The target was a GNAT family N-acetyltransferase from Marinoscillum, with the sequence: MSFEPMHQNVEKSQFELNHKGHTALLLYKQNKGSKRIYLVHTEVPEAIQNEGVGQQLVKEALDFVVQNELKVVPLCPLVIAYLKRHPAYHGVIDESSKKDFVR

The starting binder was an antibody Fv, with the sequence: VH: QVQLVESGGGVVQPGRSLRLSCAASGFTFSSYNMHWVRQAPGKGLEWVALIDYDGSNKYYADSVKGRFTISRDNSKNTVYLQVNTLRAEDTALYYCARFYSEEGSADRGSLDYWGQGTLVTVSS VL: QSVLTQPPSVSAAPGQMVTISCSGSSSNIGVNDVSWYQHLPGTAPKLLIYDNNKRASGIPDRFSGSKSGTSVTLGITGLQTGDEADYYCGTWEVILSAWVFGGGTKLTVL

Residues are numbered sequentially along each chain, not by an antibody scheme. The site combined the target's basic Lys29, Lys32 and Arg36 with polar Asn31 and a more hydrophobic group, Tyr38, Val73 and Leu75. At the start, CDR-H2 faced target Asn31 and Lys32, CDR-H3 and CDR-L1 converged on Arg36 and Tyr38, and CDR-L3 lay against Lys29, Tyr38 and Leu75. All structures and outcomes here were predicted by computation, and none was checked in an experiment.

The first step changed heavy-chain serine 110 to tyrosine and light-chain serine 97 to aspartate, and the result was predicted to bind better. In CDR-L3, the serine had hydrogen-bonded to target Lys29, whereas the aspartate lay against that lysine and formed a salt bridge. Heavy-chain position 110 made no lasting target contact in either form. The added charge pairing was a plausible cause, though neither substitution was tried alone. Both entered the template, the best design so far, on which each following step was built.

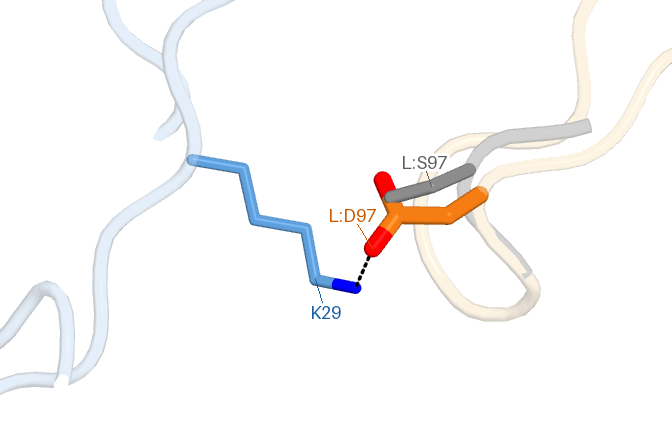
Light-chain serine 97 to aspartate beside target Lys29, with the old side chain gray, the new one orange and the target blue. The close-ups each come from a single predicted structure, whose polar contacts are dashed; the text follows the consensus of the predictions, so the two can differ.

Changing heavy-chain aspartate 107 to valine and light-chain valine 94 to serine gave a large predicted loss. The aspartate, in CDR-H3, had formed a salt bridge with target Arg36 and a hydrogen bond with Tyr38. The CDR-L3 valine had nestled against target Lys29, Tyr38 and Leu75. The variant could not be placed reliably, so its contacts were unknown, but removing both a complementary charge and a hydrophobic surface probably left the site poorly matched.

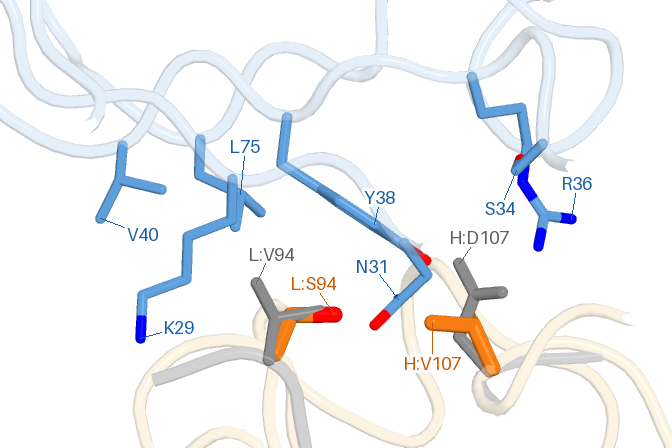
Heavy-chain aspartate 107 to valine and light-chain valine 94 to serine, overlaid on the template's pose near target Lys29, Arg36, Tyr38 and Leu75.

Heavy-chain glutamate 103 to valine, with light-chain serine 27 to asparagine, left predicted binding about the same. The glutamate had touched target Ser34 and paired with Arg36, while the valine only grazed Gly33. Light-chain position 27 stayed at the fringe of target Leu75. Heavy-chain Arg108 lost its salt bridge to target Asp94, but light-chain Val31 and Asn32 gained hydrogen bonds to target Arg36, perhaps in compensation. The template was kept as it was.

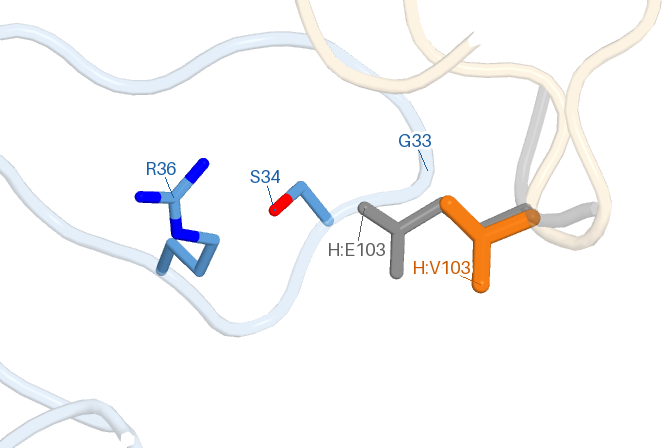
Heavy-chain glutamate 103 to valine beside target Gly33, Ser34 and Arg36.

The next step, heavy-chain arginine 108 to aspartate plus light-chain alanine 56 to proline, was predicted to be harmful. The arginine had rested against target Arg36 despite their like charges, and had paired with Asp94. An aspartate might have been expected to suit target Arg36, but the short side chain held no contact, and heavy-chain Glu103 lost its bridge to that residue. Light-chain position 56 had no stable target contact before or after, though an indirect effect of proline remained possible.

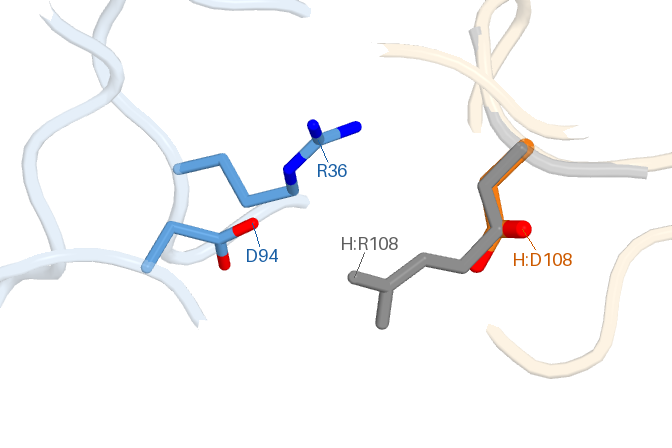
Heavy-chain arginine 108 to aspartate near target Arg36 and Asp94.

With heavy-chain tyrosine 59 changed to leucine and heavy-chain aspartate 107 to glutamate, the antibody was predicted to bind much worse. Leucine could not replace the tyrosine's hydrogen bond to target Asn31. The glutamate still bonded to target Arg36 and Tyr38, but heavy-chain Glu103 lost its salt bridge and light-chain Val31 lost its packing against target Leu75. The missing hydroxyl, the longer acid or both may have disturbed the fit.

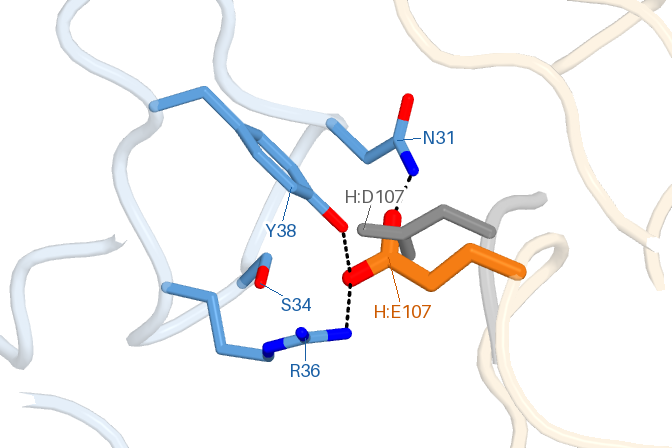
Heavy-chain aspartate 107 to glutamate among target Asn31, Ser34, Arg36 and Tyr38.

Heavy-chain serine 56 to tryptophan and light-chain aspartate 97 to tryptophan together brought a predicted loss. The heavy-chain ring leaned on target Lys32 in place of a hydrogen bond, and nearby heavy-chain Asp54 lost its bridge to that lysine. The light-chain ring spread over target Lys29, Gln30, Asn31 and Tyr38 but gave up the salt bridge to Lys29. Broader contact apparently did not make up for lost charge pairing.

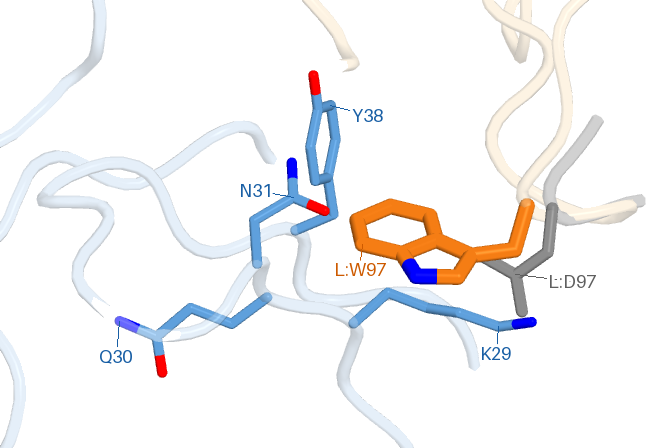
Light-chain aspartate 97 to tryptophan beside target Lys29, Gln30, Asn31 and Tyr38.

Two heavy-chain substitutions, aspartate 54 to alanine and glutamate 103 to lysine, made a variant predicted to bind worse. The acids had paired with target Lys32 and Arg36 respectively, and neither replacement kept a stable contact. Heavy-chain Ser56 also lost its hydrogen bond to target Lys32. Since valine had been tolerated at heavy-chain position 103, the likelier costs were the weakened contacts with target Lys32 or a new positive charge near a basic surface.

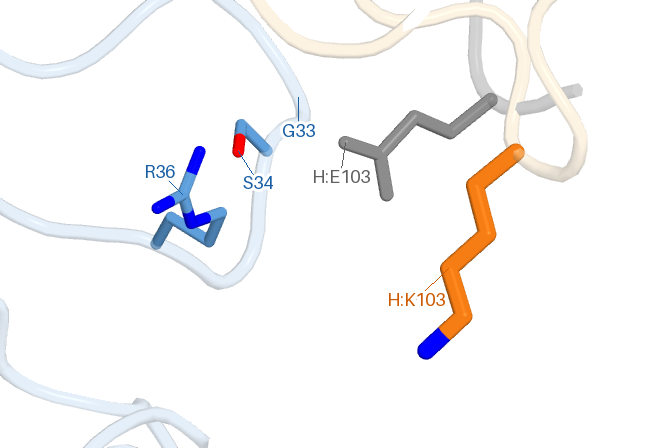
Heavy-chain glutamate 103 to lysine near target Gly33, Ser34 and Arg36.

Heavy-chain aspartate 54 to glutamine, combined with light-chain valine 94 to leucine, was predicted to be very harmful. The neutral glutamine no longer engaged target Lys32, and the hydrogen bond from heavy-chain Ser56 disappeared again. Leucine touched the same target residues as valine, but neighboring light-chain Ile95 lost its backbone hydrogen bond to target Lys29, suggesting that the larger side chain had shifted CDR-L3.

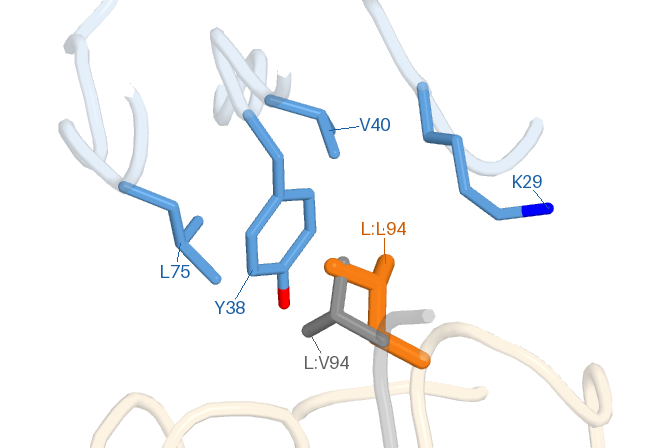
Light-chain valine 94 to leucine with target Lys29, Tyr38, Val40 and Leu75.

In CDR-H3, heavy-chain aspartate 107 to glutamate and arginine 108 to serine produced a large predicted loss. This time the glutamate hydrogen-bonded to target Asn31 and Ser34, without the aspartate's salt bridge to Arg36 or hydrogen bond to Tyr38. The serine scarcely reached target Arg36 and offered Asp94 no partner. Heavy-chain Glu103 lost its bridge too, so target Arg36 had no acidic partner in the loop, a plausible reason for the drop.

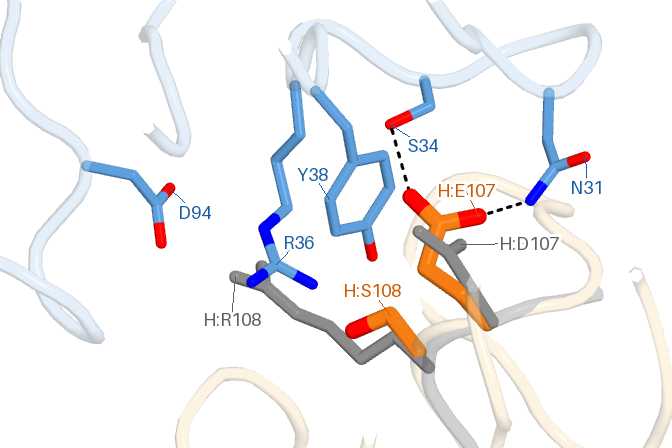
Heavy-chain aspartate 107 to glutamate and arginine 108 to serine among target Asn31, Ser34, Arg36, Tyr38 and Asp94.

A variant carrying heavy-chain serine 105 to threonine and light-chain asparagine 32 to phenylalanine was predicted to bind far worse. The serine had only brushed the target, and threonine made no lasting contact. In CDR-L1, phenylalanine lay against target Tyr38, where asparagine had made a hydrogen bond. Although heavy-chain Arg108 gained a hydrogen bond to that tyrosine, heavy-chain Asp107 lost its packing there, light-chain Val94 left target Leu75, and heavy-chain Asp54 lost its bridge. The ring may have crowded a closely fitted region.

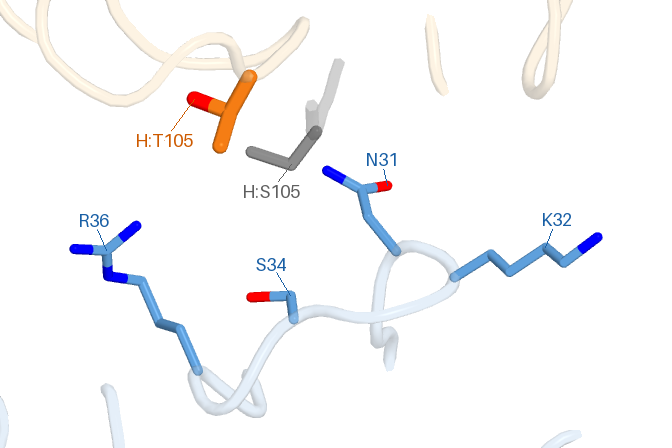
Heavy-chain serine 105 to threonine near target Asn31, Lys32, Ser34 and Arg36.

Changing heavy-chain arginine 108 to tyrosine and light-chain valine 94 to isoleucine was predicted to be strongly harmful. Tyrosine gave up the salt bridge to target Asp94 and made only glancing contact with Arg36. Isoleucine still met target Tyr38 and Leu75 and formed a backbone hydrogen bond to Lys29, but light-chain Val31 came away from Leu75 and heavy-chain Glu103 lost its bridge. Even one extra carbon may have been awkward here, though its effect could not be separated from the arginine's removal.

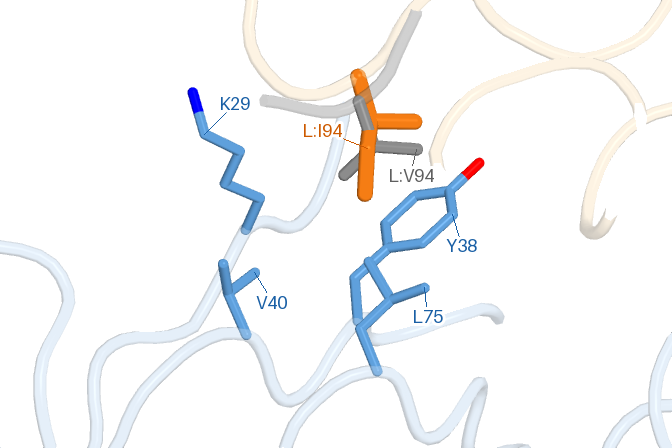
Light-chain valine 94 to isoleucine with target Lys29, Tyr38, Val40 and Leu75.

In CDR-H2, heavy-chain serine 56 to aspartate and asparagine 57 to glutamate produced a predicted gain. The aspartate replaced a hydrogen bond to target Lys32 with close packing and a salt bridge, and the glutamate lay along the lysine that asparagine had hardly reached. Heavy-chain Asp52 also gained a bridge to that lysine, while light-chain Ile95 settled against target Val40. A more acidic loop probably suited the lysine's positive charge. Both substitutions were carried into the template.

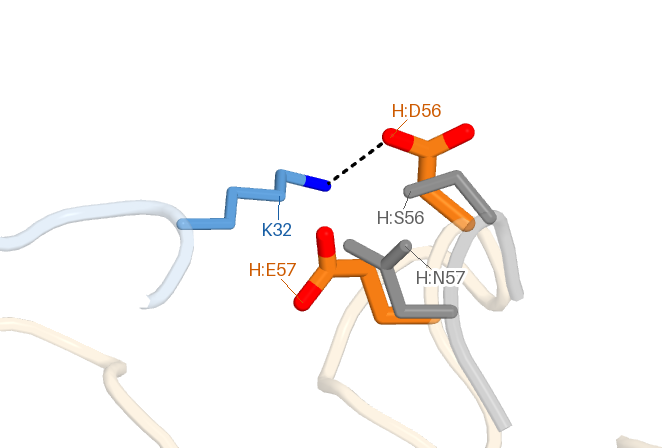
Heavy-chain serine 56 to aspartate and asparagine 57 to glutamate around target Lys32.

Against this template, heavy-chain tyrosine 53 to histidine with light-chain asparagine 32 to arginine was predicted to bind much worse. The tyrosine had flanked target Lys32, and the asparagine had hydrogen-bonded to Tyr38. No dependable arrangement of the complex emerged, so any explanation was tentative. A long, positive side chain near target Arg36 could have caused both repulsion and crowding.

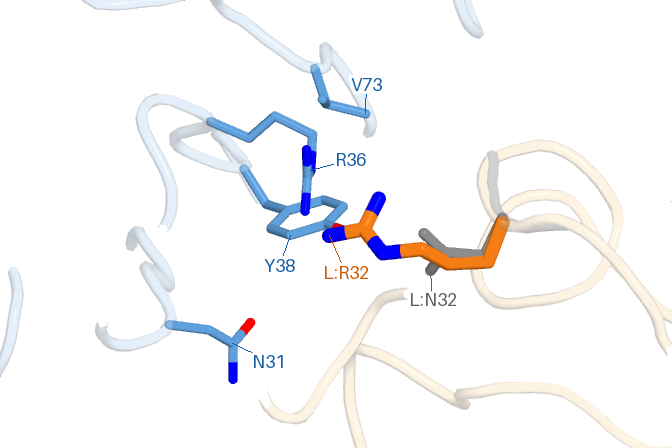
Light-chain asparagine 32 to arginine, overlaid on the template's pose near target Asn31, Arg36, Tyr38 and Val73.

Heavy-chain arginine 108 to glutamate and light-chain aspartate 97 to glutamate were jointly predicted to be harmful. The heavy-chain glutamate touched target Arg36 and hydrogen-bonded to Ser34, but the arginine's bonds to Asp94 and Ser96 were gone, as were the contacts of heavy-chain Glu103. The light-chain glutamate preserved the salt bridge to target Lys29, although light-chain Ile95 lost its backbone hydrogen bond there. Negative charge seemed useful only where the geometry allowed it.

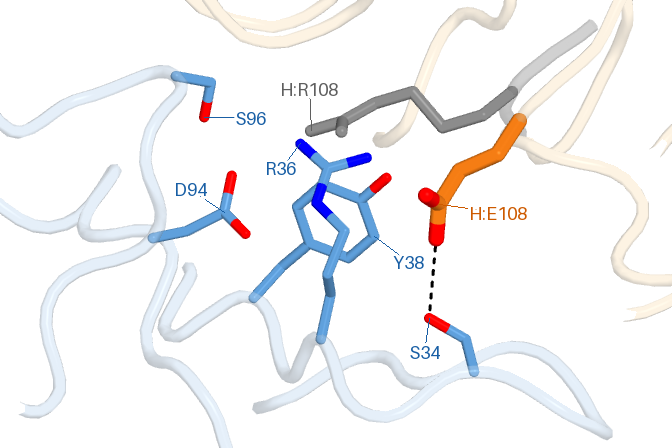
Heavy-chain arginine 108 to glutamate among target Ser34, Arg36, Tyr38, Asp94 and Ser96.

Taking heavy-chain aspartate 56 to glycine and light-chain isoleucine 95 to asparagine led to a large predicted loss. Glycine, with no side chain, surrendered the salt bridge and nearly all contact with target Lys32. Asparagine kept the backbone hydrogen bond to target Lys29 but not the hydrophobic contact with Val40. Heavy-chain Glu103 and Arg108 also lost their salt bridges, and new light-chain hydrogen bonds to target Lys29 and Arg36 apparently did not compensate.

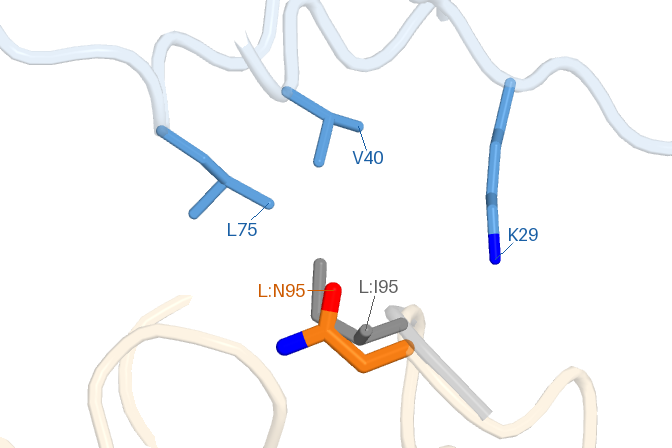
Light-chain isoleucine 95 to asparagine beside target Lys29, Val40 and Leu75.

When heavy-chain serine 105 went to proline and light-chain valine 94 to leucine, the design was predicted to bind far worse. Proline exchanged one set of faint contacts for a slight touch on target Asn31, and may have reshaped CDR-H3, since heavy-chain Glu103 left target Ser34 and Arg36. Leucine retained the valine's partners and gained a backbone hydrogen bond to target Lys29, while light-chain Ile95 again lost its own. Either substitution could have been responsible.

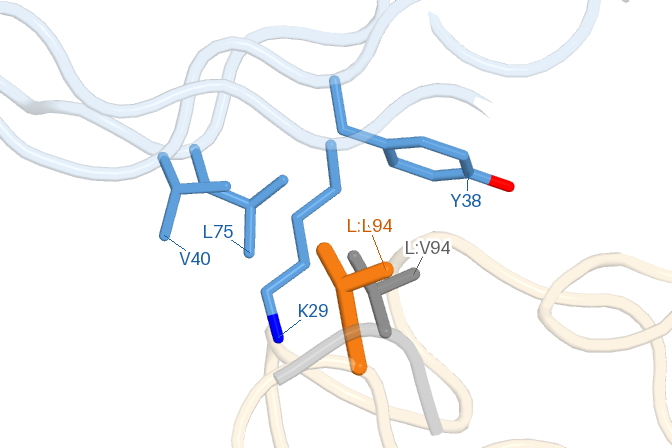
Light-chain valine 94 to leucine beside target Lys29, Tyr38, Val40 and Leu75.

The best design overall carried heavy-chain Asp56, Glu57 and Tyr110 and light-chain Asp97, and was predicted to bind far better than the start. Its interface was modelled with confidence, and its sequence was: VH: QVQLVESGGGVVQPGRSLRLSCAASGFTFSSYNMHWVRQAPGKGLEWVALIDYDGDEKYYADSVKGRFTISRDNSKNTVYLQVNTLRAEDTALYYCARFYSEEGSADRGYLDYWGQGTLVTVSS VL: QSVLTQPPSVSAAPGQMVTISCSGSSSNIGVNDVSWYQHLPGTAPKLLIYDNNKRASGIPDRFSGSKSGTSVTLGITGLQTGDEADYYCGTWEVILDAWVFGGGTKLTVL

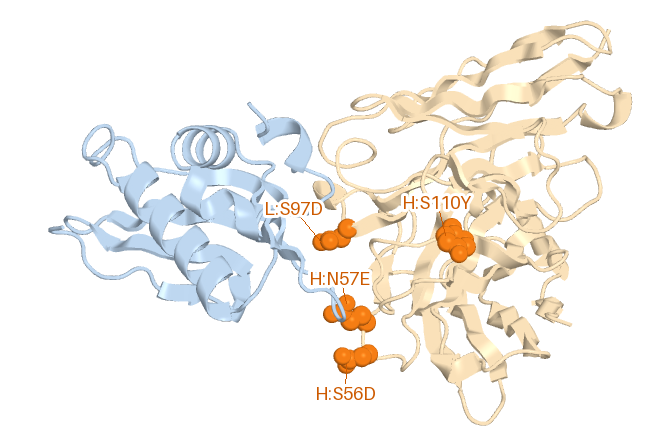
The whole final complex, with the target pale blue, the binder pale orange and the side chains that differ from the start as orange spheres.

The predictions favored acids placed directly against the target's basic residues. Target Lys32 was best served by heavy-chain Asp52, Asp54, Asp56 and Glu57, with Tyr53 alongside, and target Lys29 by light-chain Asp97. Around target Arg36 and Tyr38, they favored short polar side chains, heavy-chain Asp107 and light-chain Asn32, with heavy-chain Tyr59 bonding to target Asn31. They also favored keeping heavy-chain Arg108, which reached target Asp94 and Ser96, despite the like charge beside it. The target's Val40, Val73 and Leu75 called for aliphatic partners, supplied by light-chain Ile95, Val31 and Val94.

Because substitutions came in pairs, these preferences were inferences. Still, every variant that altered heavy-chain Asp107 or light-chain Asn32 or Val94 showed a large predicted loss, even with conservative replacements. The predictions argued against changing side-chain size at those positions, stripping acids from CDR-H2, or trading the polar contacts with the target's lysines for aromatic bulk.